The most distinctive feature of this site is an isoleucine on an exposed strand of the target, followed directly by a glutamate and a histidine. It offers a binder greasy surface, strand backbone and polar partners within three residues. The target is NADH-FMN oxidoreductase from Luteococcus, and the binder is a 64-residue minibinder. The structures and the binding changes reported below are predictions from a computational model, not experimental observations.

Target sequence: MPTGVVLVAAERADQPVGLLASSFSSVSLEPPLVQVSIMRSSSTWPLLRTAPRWGISLLGADDGGQLSALSAPAAQRFDAIETHRAEGGALLLPGSPLRLIVEPHTEVEAGDHVLLLLSVLGIEHDSSIHPLVLHDRTARRLAA

Starting binder sequence: SIMPLYTKEEKKEMYRIVFKYEVEMYQDTFDYLIKQGLGNSEEYKALLASFEELVKDFEETQAQ

That isoleucine is the target's I123, with E124 and H125 beside it. The binder's opening loop ran along this strand: the backbones of M3 and L5 hydrogen-bonded to those of I123 and L121, and S1's backbone reached E124. The binder's first helix crossed the rest of the site, covering the target's L58, P97, L98 and P131 and the start of its chain, M1 to G4. The second helix added little beyond contact with P2.

### Trial 1: I17→M

The parent sequence here was the starting design. I17, on the first helix, rested against the target's I123 and H125. The mutation I17→M was expected to hurt badly, and I17 stayed. The model could not place this variant reliably, so there are no new contacts to interpret. Methionine is longer and more flexible than isoleucine, which may suit this spot poorly.

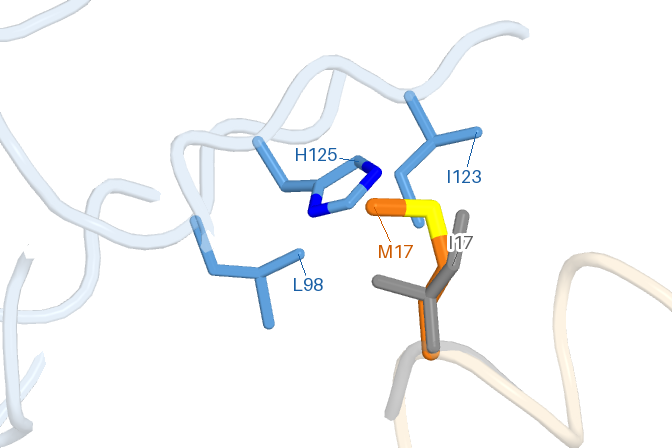
I17→M near the target's L98, I123 and H125, with the variant laid onto the earlier pose; the old side chain is gray, the new one orange and the target's residues blue. Dashes in these pictures mark polar contacts in a single prediction; the description keeps to bonds found in a majority of the models.

### Trial 2: M25→I

M25, further along the first helix, touched the target's P2, T3, G4, L58, P131 and V133. Replacing it, M25→I, was expected to help, and I25 joined the parent sequence. The new side chain kept P2, T3, P131 and V133 but gave up G4 and L58. Isoleucine is stiffer than methionine, so it may lose less freedom on binding, which could outweigh the lost contacts.

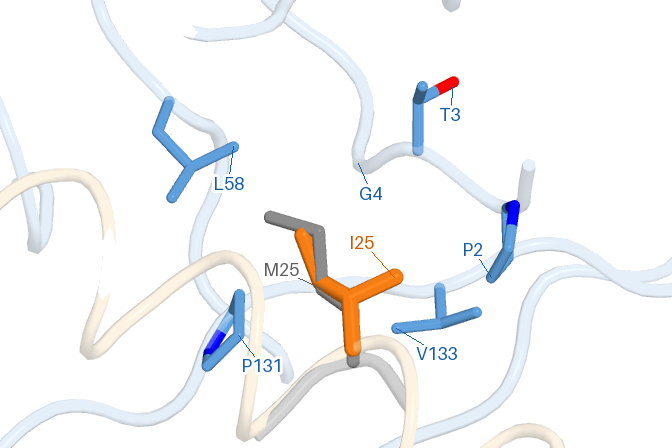
M25→I beside the target's P2, T3, G4, L58, P131 and V133.

### Trial 3: I17→M with L47→V

I17→M returned, now alongside I25 and paired with L47→V. I17 still met I123 and H125, while L47, on the second helix, lay against P2. The pair was expected to hurt, so neither mutation was kept. Both new residues held their predecessors' contacts, though the binder's Y26 lost its touch on M1. The contact picture explains little of the drop, and the two effects cannot be separated.

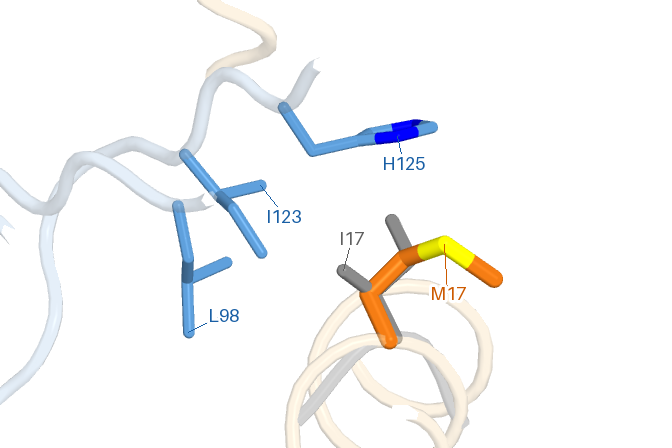
I17→M near the target's L98, I123 and H125.

### Trial 4: L5→V

L5, in the opening loop, covered the target's P32, V120 and L121 and shared a backbone hydrogen bond with L121. The mutation L5→V was expected to hurt, and the parent sequence stayed unchanged. V5 had no lasting contact with the target. The neighboring Y6 took over L121, S1 lost its bond to E124, and I2 drew away from G122 and E124. Valine is greasy like leucine, so the likelier reason is the loop's lost pairing with the strand.

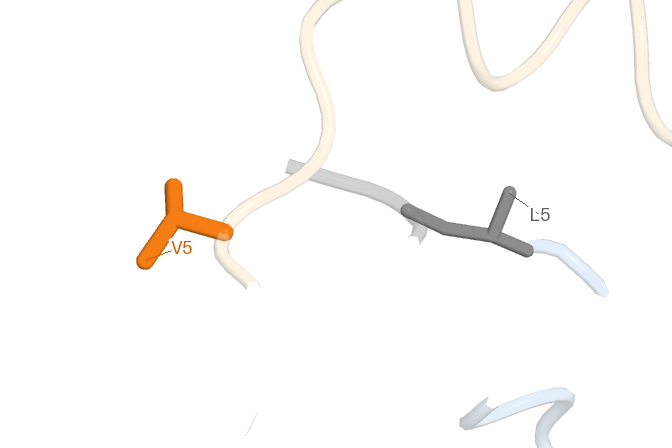
L5→V, with the old binder laid onto the new pose and no target residue close enough to be drawn.

### Trial 5: Y21→F with T29→E

Y21, mid-helix, lay against L58, P97, L98 and P131, and its side chain hydrogen-bonded to the backbone of P97 and D126. T29, further along the same helix, touched P2 and H135. Together, Y21→F and T29→E were expected to make almost no difference, and neither was carried forward. F21 lost the hydrogen bonds but kept the greasy contacts and added H125; E29 stayed on P2 and hydrogen-bonded to H135. Gains and losses may simply have balanced.

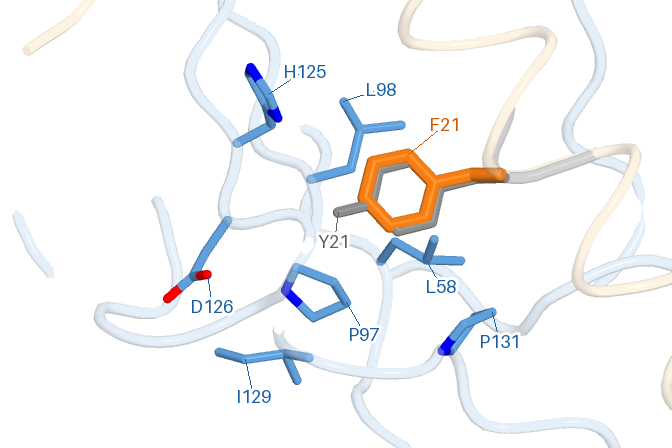
Y21→F among the target's L58, P97, L98, H125, D126, I129 and P131.

### Trial 6: Y32→W with L47→F

Both mutations enlarged side chains with few contacts: Y32→W, where tyrosine met H135, and L47→F, where leucine met P2. The pair was expected to hurt, and the parent sequence kept Y32 and L47. W32 still touched H135, and F47 reached M1 as well as P2. The contacts therefore do not account for the result.

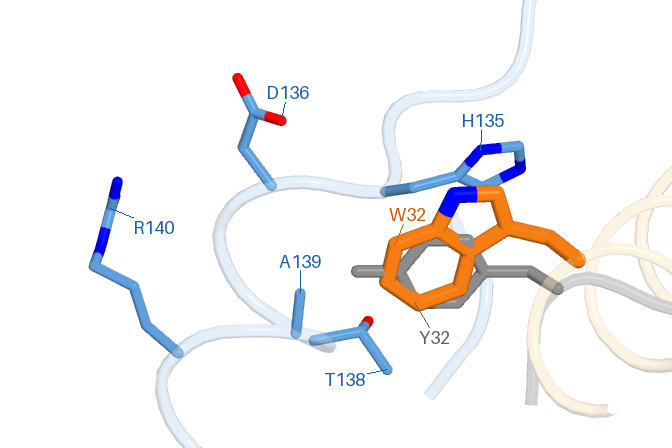
Y32→W near the target's H135, D136, T138, A139 and R140.

### Trial 7: M3→A with L5→A

These mutations trimmed two nearby residues in the opening loop. M3 covered I123 and paired with its backbone; L5 covered P32, V120 and L121 and paired with L121. M3→A with L5→A was expected to hurt, and both were dropped. A3 had only marginal contact with R53 and L121, and A5 had none that lasted. Y6 moved onto L121, while S1 lost E124. Alanine offers little greasy surface, which probably contributed.

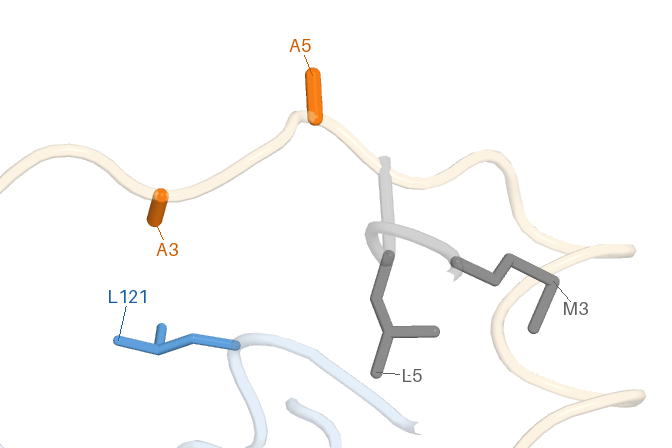
M3→A and L5→A near the target's L121, with the old binder laid onto the new pose.

### Trial 8: K20→S with Y21→F

Y21→F came back, this time with K20→S. K20 had only a marginal contact with the target's S127; Y21 had the greasy contacts and backbone hydrogen bonds described earlier. The pair was expected to help, and S20 and F21 entered the parent sequence. S20 made no lasting contact, while F21 again covered L58, P97, L98, H125 and P131. Phenylalanine suits such a largely greasy patch, but the trial does not show which mutation mattered.

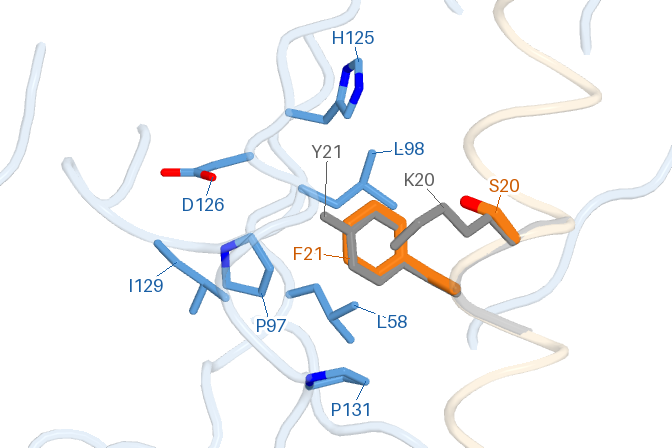
Y21→F among the target's L58, P97, L98, H125, D126, I129 and P131, from the trial that also carried K20→S.

### Trial 9: I2→T with I17→Y

I2, in the loop, covered I101, G122 and E124; I17 lay on I123 and H125. I2→T and I17→Y together were expected to hurt badly, so both isoleucines stayed. T2 hydrogen-bonded to E124 but lost I101. Y17 bonded to H125 but no longer covered I123, and S1's bond to E124 disappeared. The new polar contacts probably did not repay the lost greasy ones, though the share of each mutation is unknown.

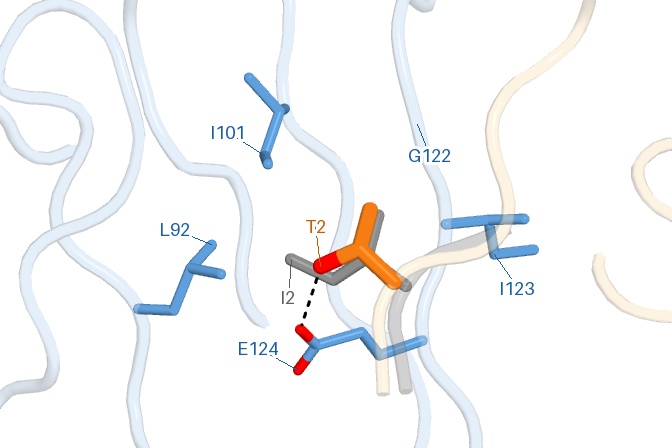
I2→T near the target's L92, I101, G122, I123 and E124.

### Trial 10: I2→F

Here position 2 changed alone, from isoleucine on I101, G122 and E124 to phenylalanine. I2→F was expected to leave binding about where it was, and the parent sequence kept I2. F2 spread over L92, R99, I101, I123 and E124, and K11 picked up contacts with L29 and E30. Phenylalanine is larger but still greasy, which may be why the site tolerated it.

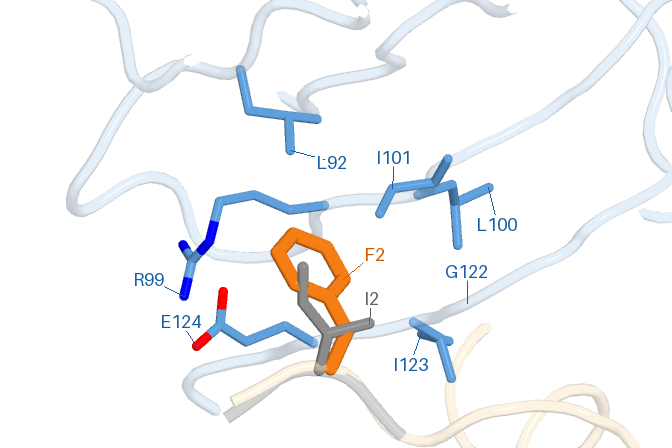
I2→F near the target's L92, R99, L100, I101, G122, I123 and E124.

### Trial 11: Y15→L with F21→L

Two aromatic residues on the first helix became leucine. Y15 touched S28 and L29; F21 covered L58, P97, L98, H125 and P131. With Y15→L and F21→L, binding was expected to be much the same, and neither was adopted. L15 kept only L29, and L21 kept L58, L98 and P131. M14 gained V120, but V18 lost F24. Leucine is greasy too, which may have cushioned the loss of the rings.

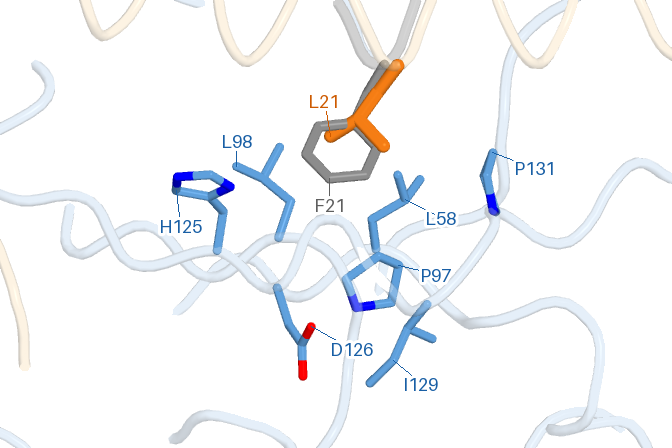
F21→L among the target's L58, P97, L98, H125, D126, I129 and P131.

### Trial 12: E22→R

E22's side chain hydrogen-bonded to S26, both to its backbone and to its side chain. The mutation E22→R reversed the charge there, yet it was expected to change little, and E22 remained. R22 turned to the start of the target, hydrogen-bonding to the backbone of P2 and touching T3. One set of polar contacts seems to have replaced another.

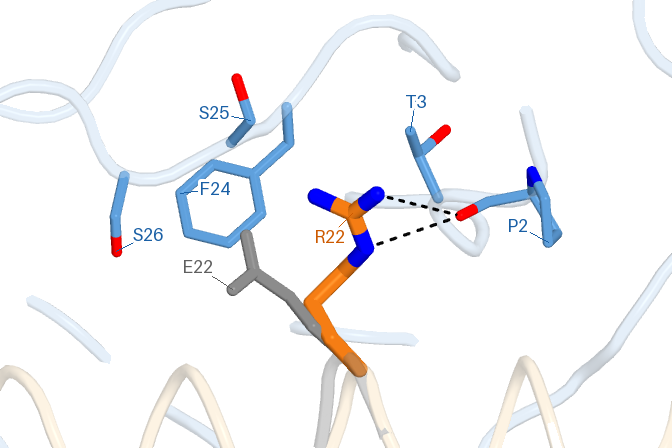
E22→R near the target's P2, T3, F24, S25 and S26.

### Trial 13: L5→V with S50→E

L5→V was tried again, now in a parent sequence carrying S20, F21 and I25, and together with S50→E. L5 covered P32, V120 and L121, though in this parent its backbone bond to L121 was no longer seen; S50, on the second helix, only grazed M1. The pair was expected to help, and V5 and E50 were carried forward. V5 now covered P32, V120, L121, G122 and I123 and paired with the backbone of L121, while E50 settled against M1. The regained pairing is a plausible reason, but S50→E and the changed parent cloud the comparison with the earlier L5→V.

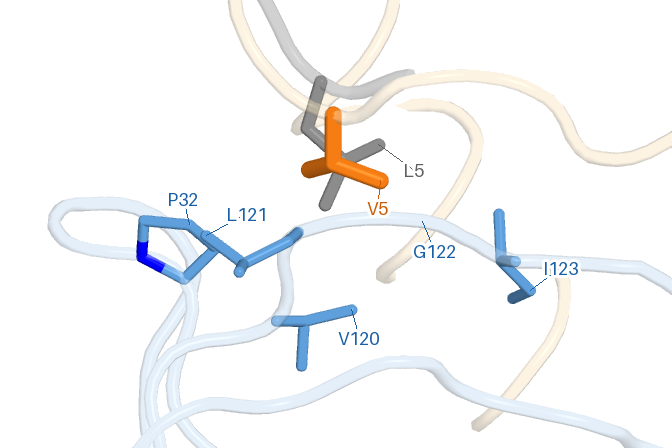
L5→V against the target's P32, V120, L121, G122 and I123.

### Trial 14: F21→H

F21 covered L58, P97, L98, H125 and P131. The mutation F21→H was expected to hurt, and F21 stayed. H21 still met L58, P97 and L98 but lost H125 and P131, even as E22 regained a hydrogen bond to S26. Histidine keeps a ring but is more polar, a likely drawback on this mostly greasy patch.

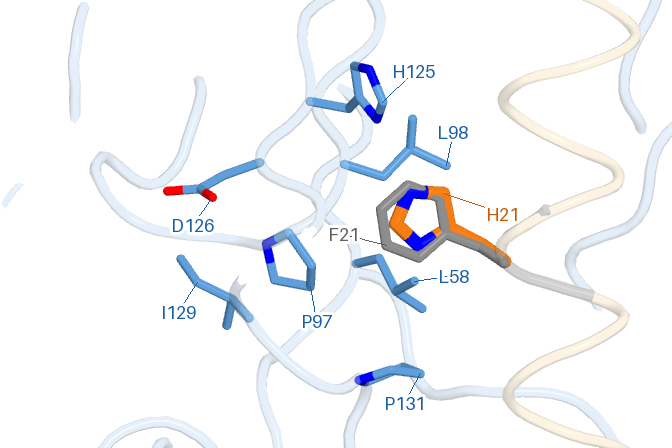
F21→H among the target's L58, P97, L98, H125, D126, I129 and P131.

### Trial 15: K11→W with Y26→L

K11, early in the first helix, touched P32 and formed a salt bridge with E30. Y26, further along, rested on P2. K11→W and Y26→L together were expected to hurt badly, and both were rejected. W11 kept P32 but lost E30; L26 kept P2 and added M1. In the loop, S1 let go of E124, and I2 lost I101 and G122. Losing the opposite charge facing E30 is a likely contributor, though Y26→L was never tested apart.

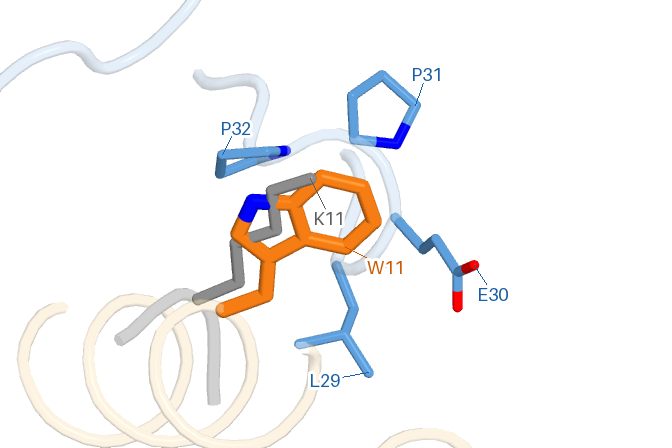
K11→W near the target's L29, E30, P31 and P32.

### Trial 16: D28→H with E50→Y

D28, on the first helix, touched V133 and hydrogen-bonded to H135, while E50 lay against M1. D28→H with E50→Y was expected to hurt badly, so D28 and E50 stayed. H28 and Y50 kept those contacts, and H28 covered more of H135. The losses appeared elsewhere: S1 lost E124, and I2 lost I101 and G122. Why the loop shifted is not clear from the contacts.

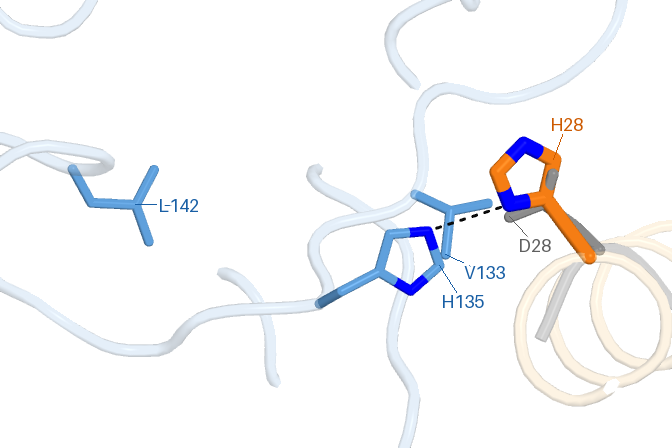
D28→H near the target's V133, H135 and L142.

### What this target wants from a binder

The best design was the one reached with L5→V and S50→E. It carried five mutations from the start: L5→V, K20→S, Y21→F, M25→I and S50→E. It was expected to bind much better than the starting design.

Final binder sequence: SIMPVYTKEEKKEMYRIVFSFEVEIYQDTFDYLIKQGLGNSEEYKALLAEFEELVKDFEETQAQ

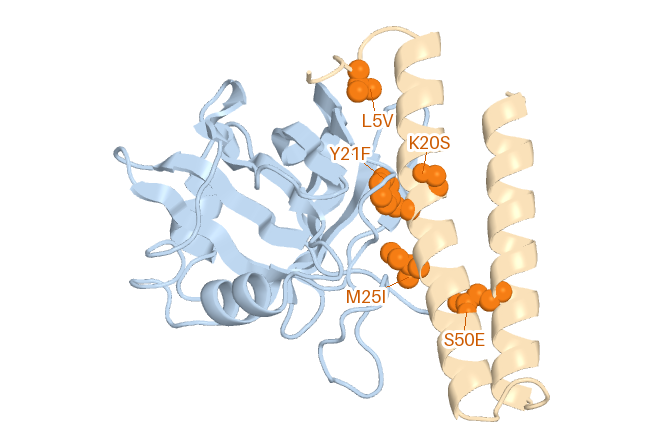
The whole final complex, with the target pale blue, the binder pale orange and the side chains that differ from the start shown as orange spheres.

The predictions favor a loop that stays paired with the target's strand from V120 to E124. Every trial in which S1 lost E124 was expected to hurt, although some trials that kept it were too. Position 5 needs a greasy residue that preserves the pairing with L121; valine did so only in the later parent sequence, alongside S50→E. Position 2 accepted isoleucine or phenylalanine. Threonine there was tried only with I17→Y, so its own effect is unknown.

On the first helix, position 17 is best left as isoleucine against I123 and H125: methionine was expected to hurt, and tyrosine did no better in company with I2→T. Position 21 wants a greasy side chain over L58, L98 and P131. Phenylalanine served well, leucine and tyrosine looked tolerable, and histidine is best avoided. Isoleucine was favored over methionine at position 25, facing P2 and V133.

Charge matters less uniformly. Lysine at position 11 suits E30, and its loss coincided with a large predicted drop, but position 22 tolerated either charge. Keeping D28 near H135 and E50 near M1 is the cautious choice, since their replacements were tested only together. Y32 and L47 also merit caution: changes there came only in pairs expected to hurt, for reasons the contacts leave open.